User: The target is human BTB/POZ domain-containing protein 19 (BTBD19).

Target sequence: MEPLGLVVHGKAEPFSAALRSLVNNPRYSDVCFVVGQERQEVFAHRCLLACRCNFFQRLLGTEPGPGVPSPVVLSTVPTEAFLAVLEFLYTNSVKLYRHSVLEVLTAAVEYGLEELRELCLQFVVKVLDVDLVCEALQVAVTFGLGQLQERCVAFIEAHSQEALRTRGFLELSAAALLPLLRSDKLCVDEAELVRAARSWARVGAAVLERPVAEVAAPVVKELRLALLAPAELSALEEQNRQEPLIPVEQIVEAWKCHALRRGDEARGAPCRRRRGTLPREHHRFLDLSFK

Starting minibinder: SKIVWIRIWAWRHSPERIIRYAWEEAREYAEEGYEVYIFIYGGTEEELRRILEALKELLEKAGLKVEVEIKDGTIYIEARE

A model of the two together, with the target as the first chain:
Amino acid sequence: MEPLGLVVHGKAEPFSAALRSLVNNPRYSDVCFVVGQERQEVFAHRCLLACRCNFFQRLLGTEPGPGVPSPVVLSTVPTEAFLAVLEFLYTNSVKLYRHSVLEVLTAAVEYGLEELRELCLQFVVKVLDVDLVCEALQVAVTFGLGQLQERCVAFIEAHSQEALRTRGFLELSAAALLPLLRSDKLCVDEAELVRAARSWARVGAAVLERPVAEVAAPVVKELRLALLAPAELSALEEQNRQEPLIPVEQIVEAWKCHALRRGDEARGAPCRRRRGTLPREHHRFLDLSFK
Amino acid sequence: SKIVWIRIWAWRHSPERIIRYAWEEAREYAEEGYEVYIFIYGGTEEELRRILEALKELLEKAGLKVEVEIKDGTIYIEARE
């Protein structure tokens, strides 16, 4: 048997405060980061970074030589988010804010900081609102954060009309938009969803310098055109002539559904009503479960 | 040595703008002696391959030693003199 010993602990707050005082402090620093578009200098301490973070251990490499620390440029991380990462590494704690948490989360993913990532995820879910949710969804899809993605999709399903009007929605990648368009649970009429998709594609066309139809091509099949009233489908054809969005073949298939009066389950999503919407009179012929 | 880490969101820029920006930044930093790391997130598979091929060609023609990889929808580029 080993001799009995007792682990005793000093007060945590004074210990953390001492280490926090070293964050961005040139005293004893041996590395300087240049962060963000403003190229803000941030001083740091190799021993703390390397022992707490394998990414920094590899990035910083060997011990510094004599003389002035070599700069490390991190061109797009905002200074506030980088300082939050440093505070976490130095003190094992950090104050998170709604305005910066997605950038802190991004940095945590990039630097392989699993605990900080999980803490940020919990915070994002807690502060999720209509104005944040689409940006959070984009981060989740970009980095494969499945639980965050599911929570964002669920939030948008419950707040569909509001979420579709946000700038965050218009700025989604096609990959982030697809899970939304595939959802049977959206609480938005299909005609409104088509208008939202056109607005999204217009913003994408300007940003990506591509035609609207090219931007929309990855996602338009998820639009359920058979759910449109005939007058709405006719209006879509006119809009499509002036500004192409949807392949003519997809519009033709929607007309075939109306003309043949078939709620064809074999067609799958194109005929299935979004569960968050009330049935409309023209859906009677499409929904086999409707009576 | 000197290190620069450049992050680009692919869905926010045309492929042509991404290529131009990344090329110019990498060349400028490499001429100053930096090891250049470029990460391009979130494009379609076709767009990412197009960007990768163009950047590799441009960087190699400029005389840089380039290592590239596509993994999980992200381009990773390491360039140095």

Expert: All structures and outcomes here are computed rather than measured, with each predicted complex scored at its interface.

User: The first step is p.Tyr37Trp. What does it do?

Expert: Binder Tyr37, on the second strand, has no stable contact with the target. The swap leaves predicted affinity about the same. The larger tryptophan ring reaches target Phe55, Arg58 and Leu59, but these added contacts bring no clear benefit. The starting design remains the current lead.

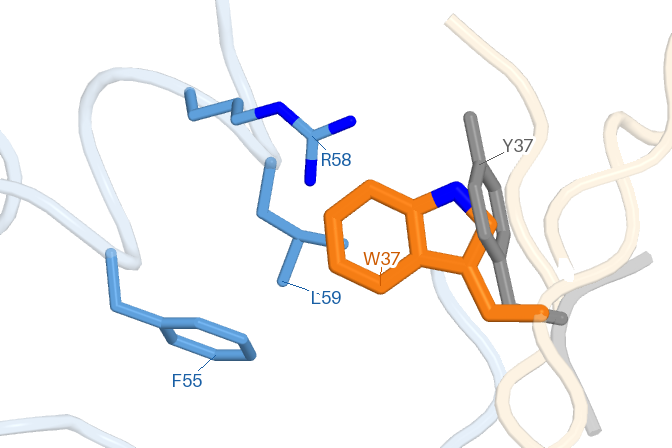
The p.Tyr37Trp swap beside target Phe55, Arg58 and Leu59, with the old side chain gray, the new one orange and target residues blue. Each close-up shows one of several predicted models, with close polar atoms joined by dashes; the text counts only contacts that most of the models share.

User: What about p.Arg7Thr + p.Glu47Trp?

Expert: Binder Arg7, on the first strand, rests against target Thr76 and forms salt bridges with Glu103 and Glu110. Binder Glu47, in the second helix, pairs with target Arg210. This variant is far inferior by the score and is dropped. Thr7 hydrogen-bonds to target Thr76 and Glu110, and Trp47 lies against target Leu208 and Arg210, but both positions lose their salt bridges. Neutral contacts probably replace those charge pairs poorly, though neither swap is tested alone.

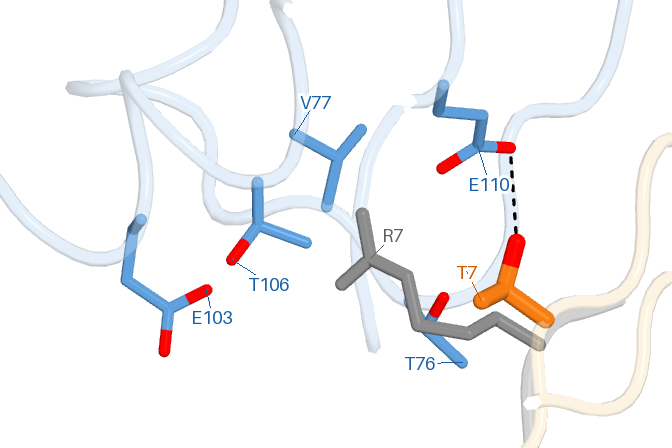
The p.Arg7Thr swap with target Thr76, Glu103, Thr106 and Glu110.

User: How does p.Tyr37Trp + p.Phe39Arg fare?

Expert: Both binder residues sit on the second strand without consistently touching the target. Predicted affinity is higher, and this becomes the current lead. Trp37 meets target Arg58 and Leu59, and binder Arg7 gains a hydrogen bond to target Thr76. Since p.Tyr37Trp alone is neutral, the arginine appears to make the difference, at least alongside Trp37. It has no stable target contact here, so the reason is unclear.

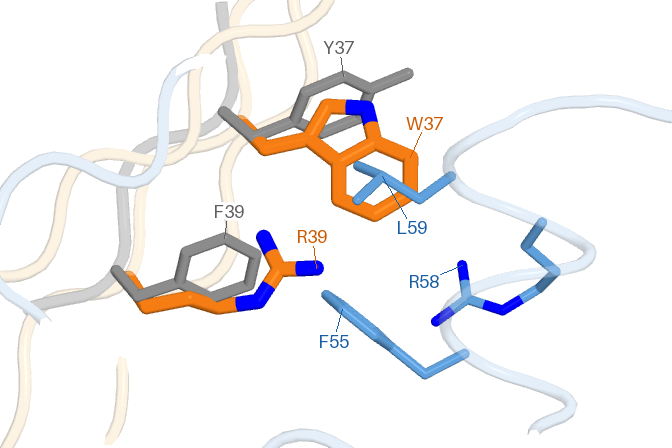
The p.Tyr37Trp + p.Phe39Arg swaps with target Phe55, Arg58 and Leu59.

User: And p.Arg12Lys?

Expert: Arg12, in a binder loop, only grazes target Val207 and Leu208. The variant is level by the score, so the current lead stands. Lysine brushes the same residues with the same charge, which probably explains the tie.

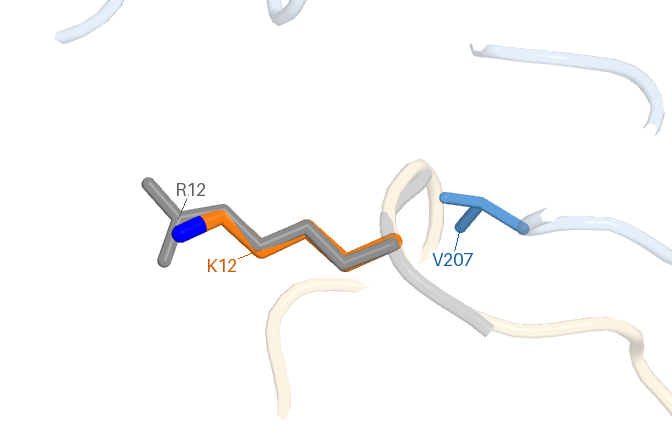
The p.Arg12Lys swap near target Val207.

User: What happens with p.Trp11Asn + p.Tyr29Gln?

Expert: Binder loop residue Trp11 lies against target Gln138, Thr142 and Ser173. Tyr29, in the binder's first helix, touches target Val73 and hydrogen-bonds to target Arg39. Predicted affinity is much lower, and neither swap is kept. Asn11 retains only target Ser173, while Gln29 has no lasting partner. The smaller polar side chains likely cannot cover the surface the rings did, though their shares of the loss are unknown.

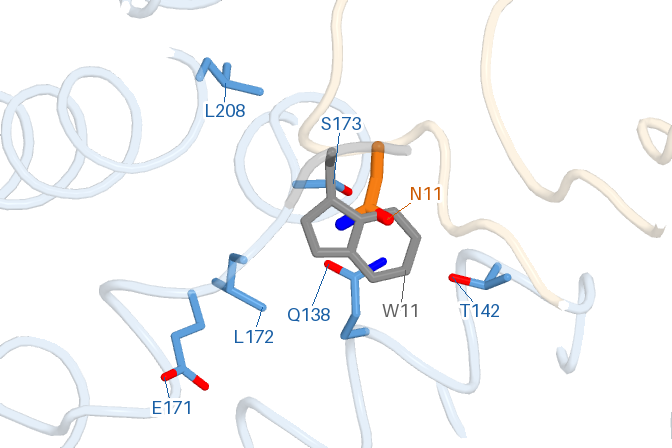
The p.Trp11Asn swap with target Gln138, Thr142 and Ser173.

User: What comes of p.Trp5Phe + p.Tyr21Trp + p.Arg50Glu?

Expert: Trp5, on the binder's first strand, contacts target Phe55, Leu74 and Glu110, while its backbone hydrogen-bonds to target Val73 and Ser75. In the binder's helices, Tyr21 has no regular target partner, and Arg50 sits near the similarly charged target Arg210. The trio is slightly superior by the score and becomes the current lead. Phe5 preserves the tryptophan's contacts, and neither Trp21 nor Glu50 steadily engages the target. Relief of charge repulsion is a plausible reason, but no swap is isolated.

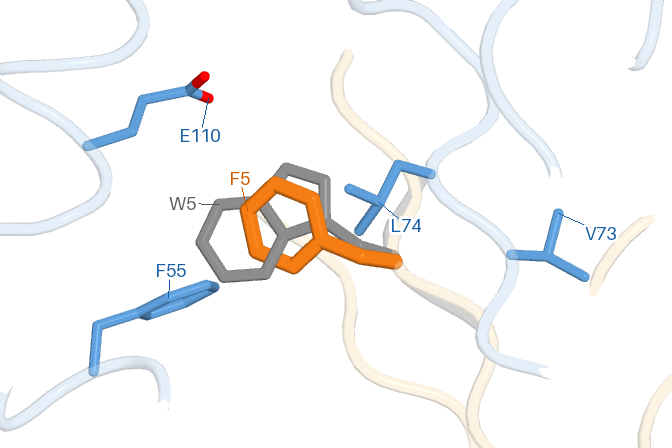
The p.Trp5Phe swap with target Phe55, Val73, Leu74 and Glu110.

User: How about p.Trp9Ile + p.Arg17Lys?

Expert: Binder Trp9, on the first strand, covers target Thr106, Thr142 and Phe143. Binder Arg17, in the first helix, forms a salt bridge with target Glu209. The pair is inferior by the score and is set aside. Lys17 keeps the bridge, but Ile9 loses its hold on the target, and binder Trp11 shifts off target Thr142. The missing broad ring at position 9 is the likelier cause, although the swaps come together.

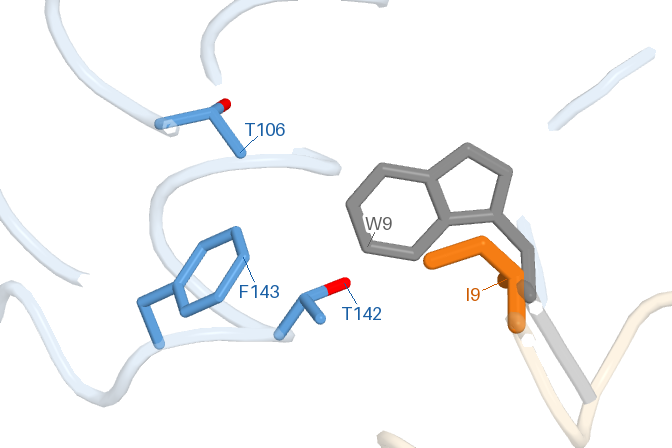
The p.Trp9Ile swap with target Thr106, Thr142 and Phe143.

User: What does p.Phe5Tyr + p.Arg12Lys + p.Thr44Ser do?

Expert: Binder Phe5 sits against target Phe55, Leu74 and Glu110. In the binder's loops, Arg12 skims target Val207 and Leu208, and Thr44 makes no persistent contact. Predicted affinity hardly moves, and the current lead stays. Tyr5 keeps the ring's contacts and adds a hydrogen bond to target Glu110. That bond may only repay the cost of taking its polar groups out of water.

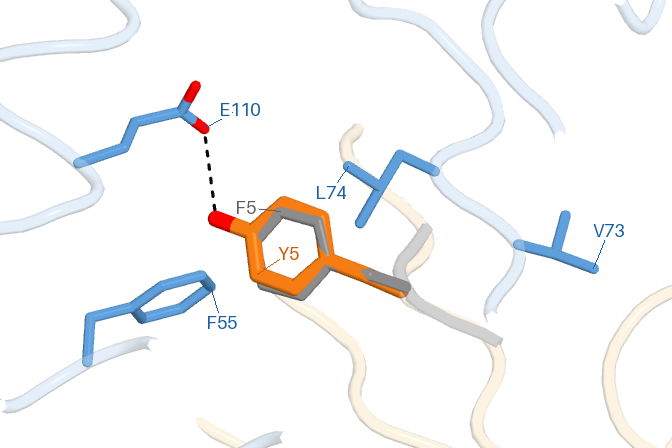
The p.Phe5Tyr swap with target Phe55, Val73, Leu74 and Glu110.

User: And p.Lys2Glu + p.Arg12Lys + p.Glu25Met?

Expert: Binder Lys2, just before the first strand, touches target Pro71. Binder Arg12 grazes target Val207 and Leu208, and Glu25, in the binder's first helix, grazes target Ser75. The result is comparable by the score, so nothing is carried forward. Glu2 meets target Ser70 and Val72, while Lys12 and Met25 remain peripheral. Binder Tyr34 gains a hydrogen bond to the backbone of target Pro71, but binder Trp9 loses target Thr142, so small changes may cancel.

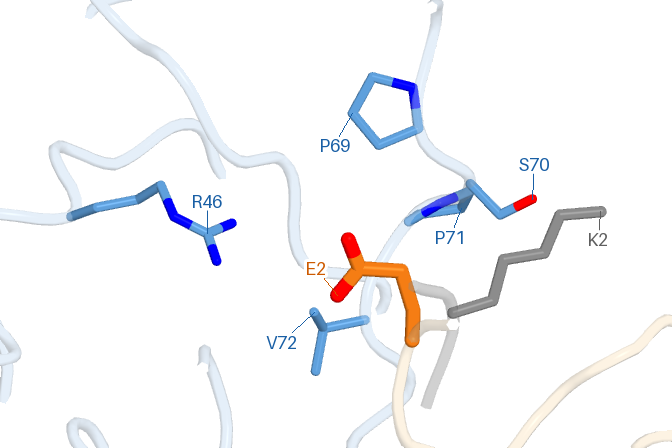
The p.Lys2Glu swap with target Arg46, Pro69, Ser70, Pro71 and Val72.

User: What if the step is just p.Lys2Glu + p.Arg12Lys?

Expert: Again binder Lys2 starts against target Pro71, and binder Arg12 beside target Val207 and Leu208. Predicted affinity is slightly higher, making this the current lead. Glu2 rests on target Ser70, Lys12 stays marginal, and binder Tyr34 trades packing against target Pro71 for a hydrogen bond to its backbone. The earlier tie for p.Arg12Lys hints that Glu2 contributes. However, the same bond appears in the previous step without a gain, so it is an incomplete explanation.

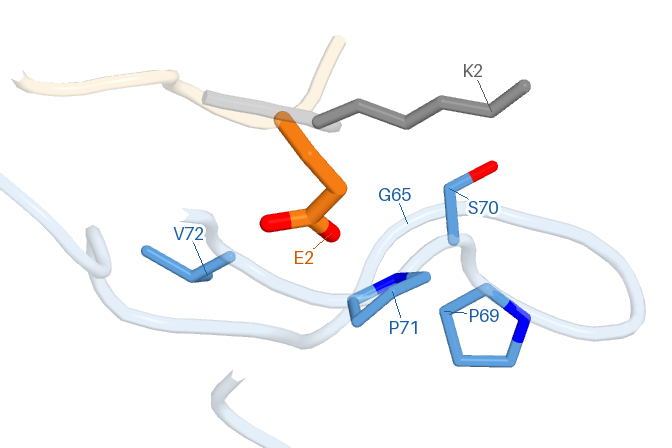
The p.Lys2Glu swap with target Gly65, Pro69, Ser70, Pro71 and Val72.

User: What follows from p.Phe5Thr?

Expert: The ring of binder Phe5 contacts target Phe55, Leu74 and Glu110, and its backbone pairs with target Val73 and Ser75. Predicted affinity is lower, so phenylalanine stays. Thr5 preserves the backbone bonds and still touches target Leu74, but no longer reaches Phe55 or Glu110. Tryptophan, phenylalanine and tyrosine can all span this patch, suggesting that aromatic bulk adds something strand pairing alone cannot.

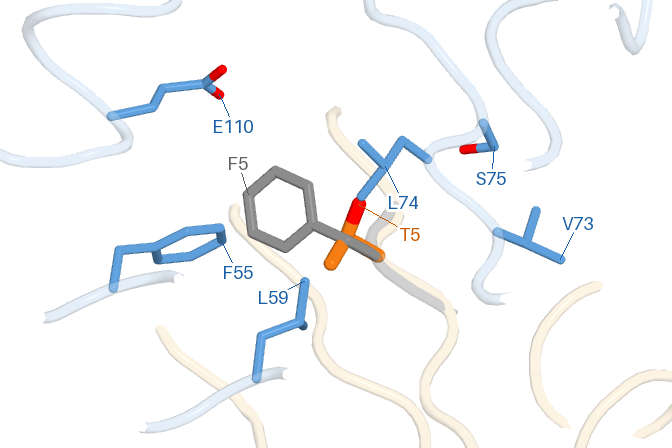
The p.Phe5Thr swap with target Phe55, Val73, Leu74, Ser75 and Glu110.

User: How does p.Glu2Thr + p.Thr44Ser + p.Glu45Pro compare?

Expert: Binder Glu2 touches target Ser70, while binder Thr44 and Glu45, where a loop enters the second helix, have no stable target partners. The variant ties by the score and is not adopted. Thr2 reaches target Val72 as well as Ser70, and Ser44 and Pro45 stay out of contact. Binder Glu16 gains a salt bridge to target Arg210, but these additions seem to matter little overall.

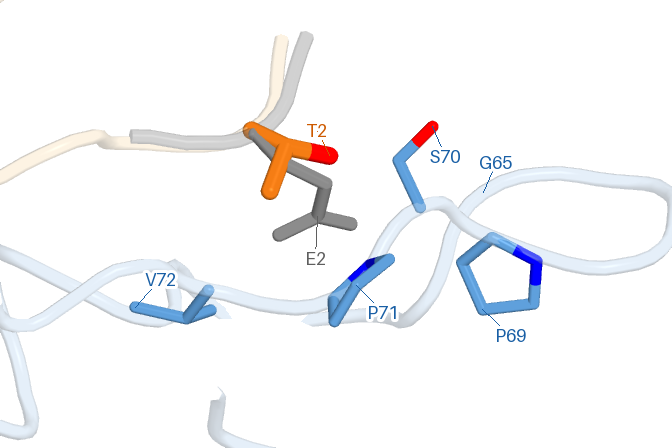
The p.Glu2Thr swap with target Pro69, Ser70, Pro71 and Val72.

User: What about p.Val36Ile + p.Glu46Asp?

Expert: Neither Val36, on the binder's second strand, nor Glu46, in its second helix, holds a target contact. Predicted affinity is essentially unchanged, and the current lead remains. The replacements make no lasting contact either, as might be expected of conservative swaps away from the interface.

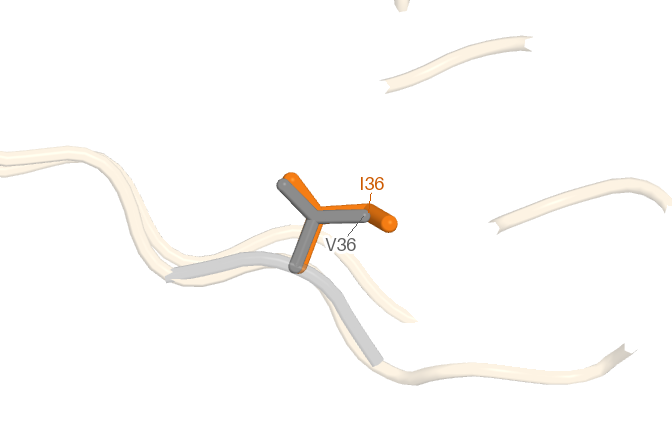
The p.Val36Ile swap, with no target residue near enough to draw.

User: And p.Glu2Thr + p.Glu47Met?

Expert: Binder Glu2 rests on target Ser70, and binder Glu47 has no consistent target partner in the current lead. The designs are about even by the score, so neither swap is kept. Thr2 again adds target Val72, and Met47 brushes target Leu208, while binder Phe5 loses target Phe55. Minor gains and losses may balance.

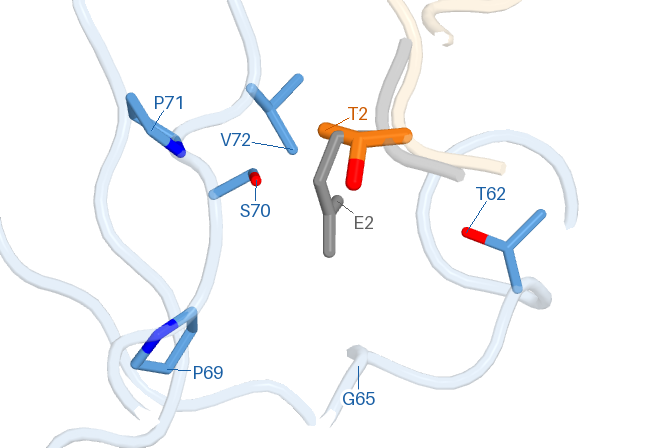
The p.Glu2Thr swap with target Thr62, Ser70, Pro71 and Val72.

User: Which design is best overall, and what does this target want?

Expert: The best carries p.Lys2Glu + p.Trp5Phe + p.Arg12Lys + p.Tyr21Trp + p.Tyr37Trp + p.Phe39Arg + p.Arg50Glu. It is far superior to the start by the score, and its interface is predicted with confidence.

Its sequence: SEIVFIRIWAWKHSPERIIRWAWEEAREYAEEGYEVWIRIYGGTEEELREILEALKELLEKAGLKVEVEIKDGTIYIEARE

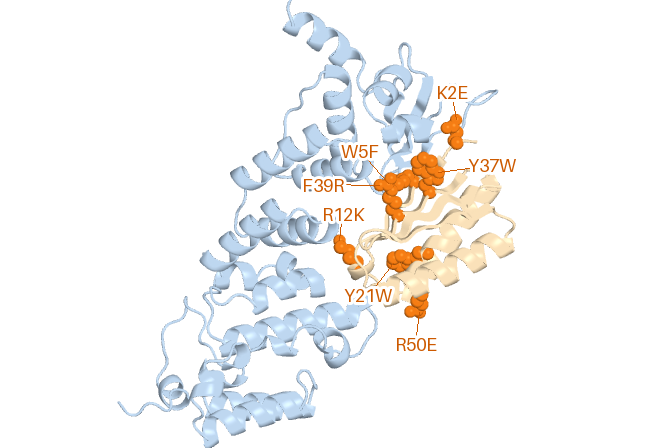
The whole final complex, with the target pale blue, the binder pale orange and side chains that differ from the start as orange spheres.

The predictions favor a first strand that pairs with target Val73 and Ser75 through the backbone of binder positions 3 and 5, with an aromatic ring at 5. Along that strand, they appear to favor arginine at 7, facing target Glu103 and Glu110, and tryptophan at 9, against target Thr106 and Phe143. Binder Trp11 and Tyr29 extend the aromatic contact, although the evidence for positions 7, 9, 11 and 29 comes from paired swaps. Binder Tyr41, never varied, covers target Glu110, Thr142 and Phe143, and a positive side chain at binder position 17 pairs with target Glu209.

The predictions also favor binder Trp37 together with binder Arg39, which in the best design hydrogen-bonds to the backbone of target Glu110. They argue against shrinking the central aromatic side chains or giving up salt bridges, and more tentatively against positive charge near target Arg210. Swaps at the fringe change predicted affinity little, even when they add contacts.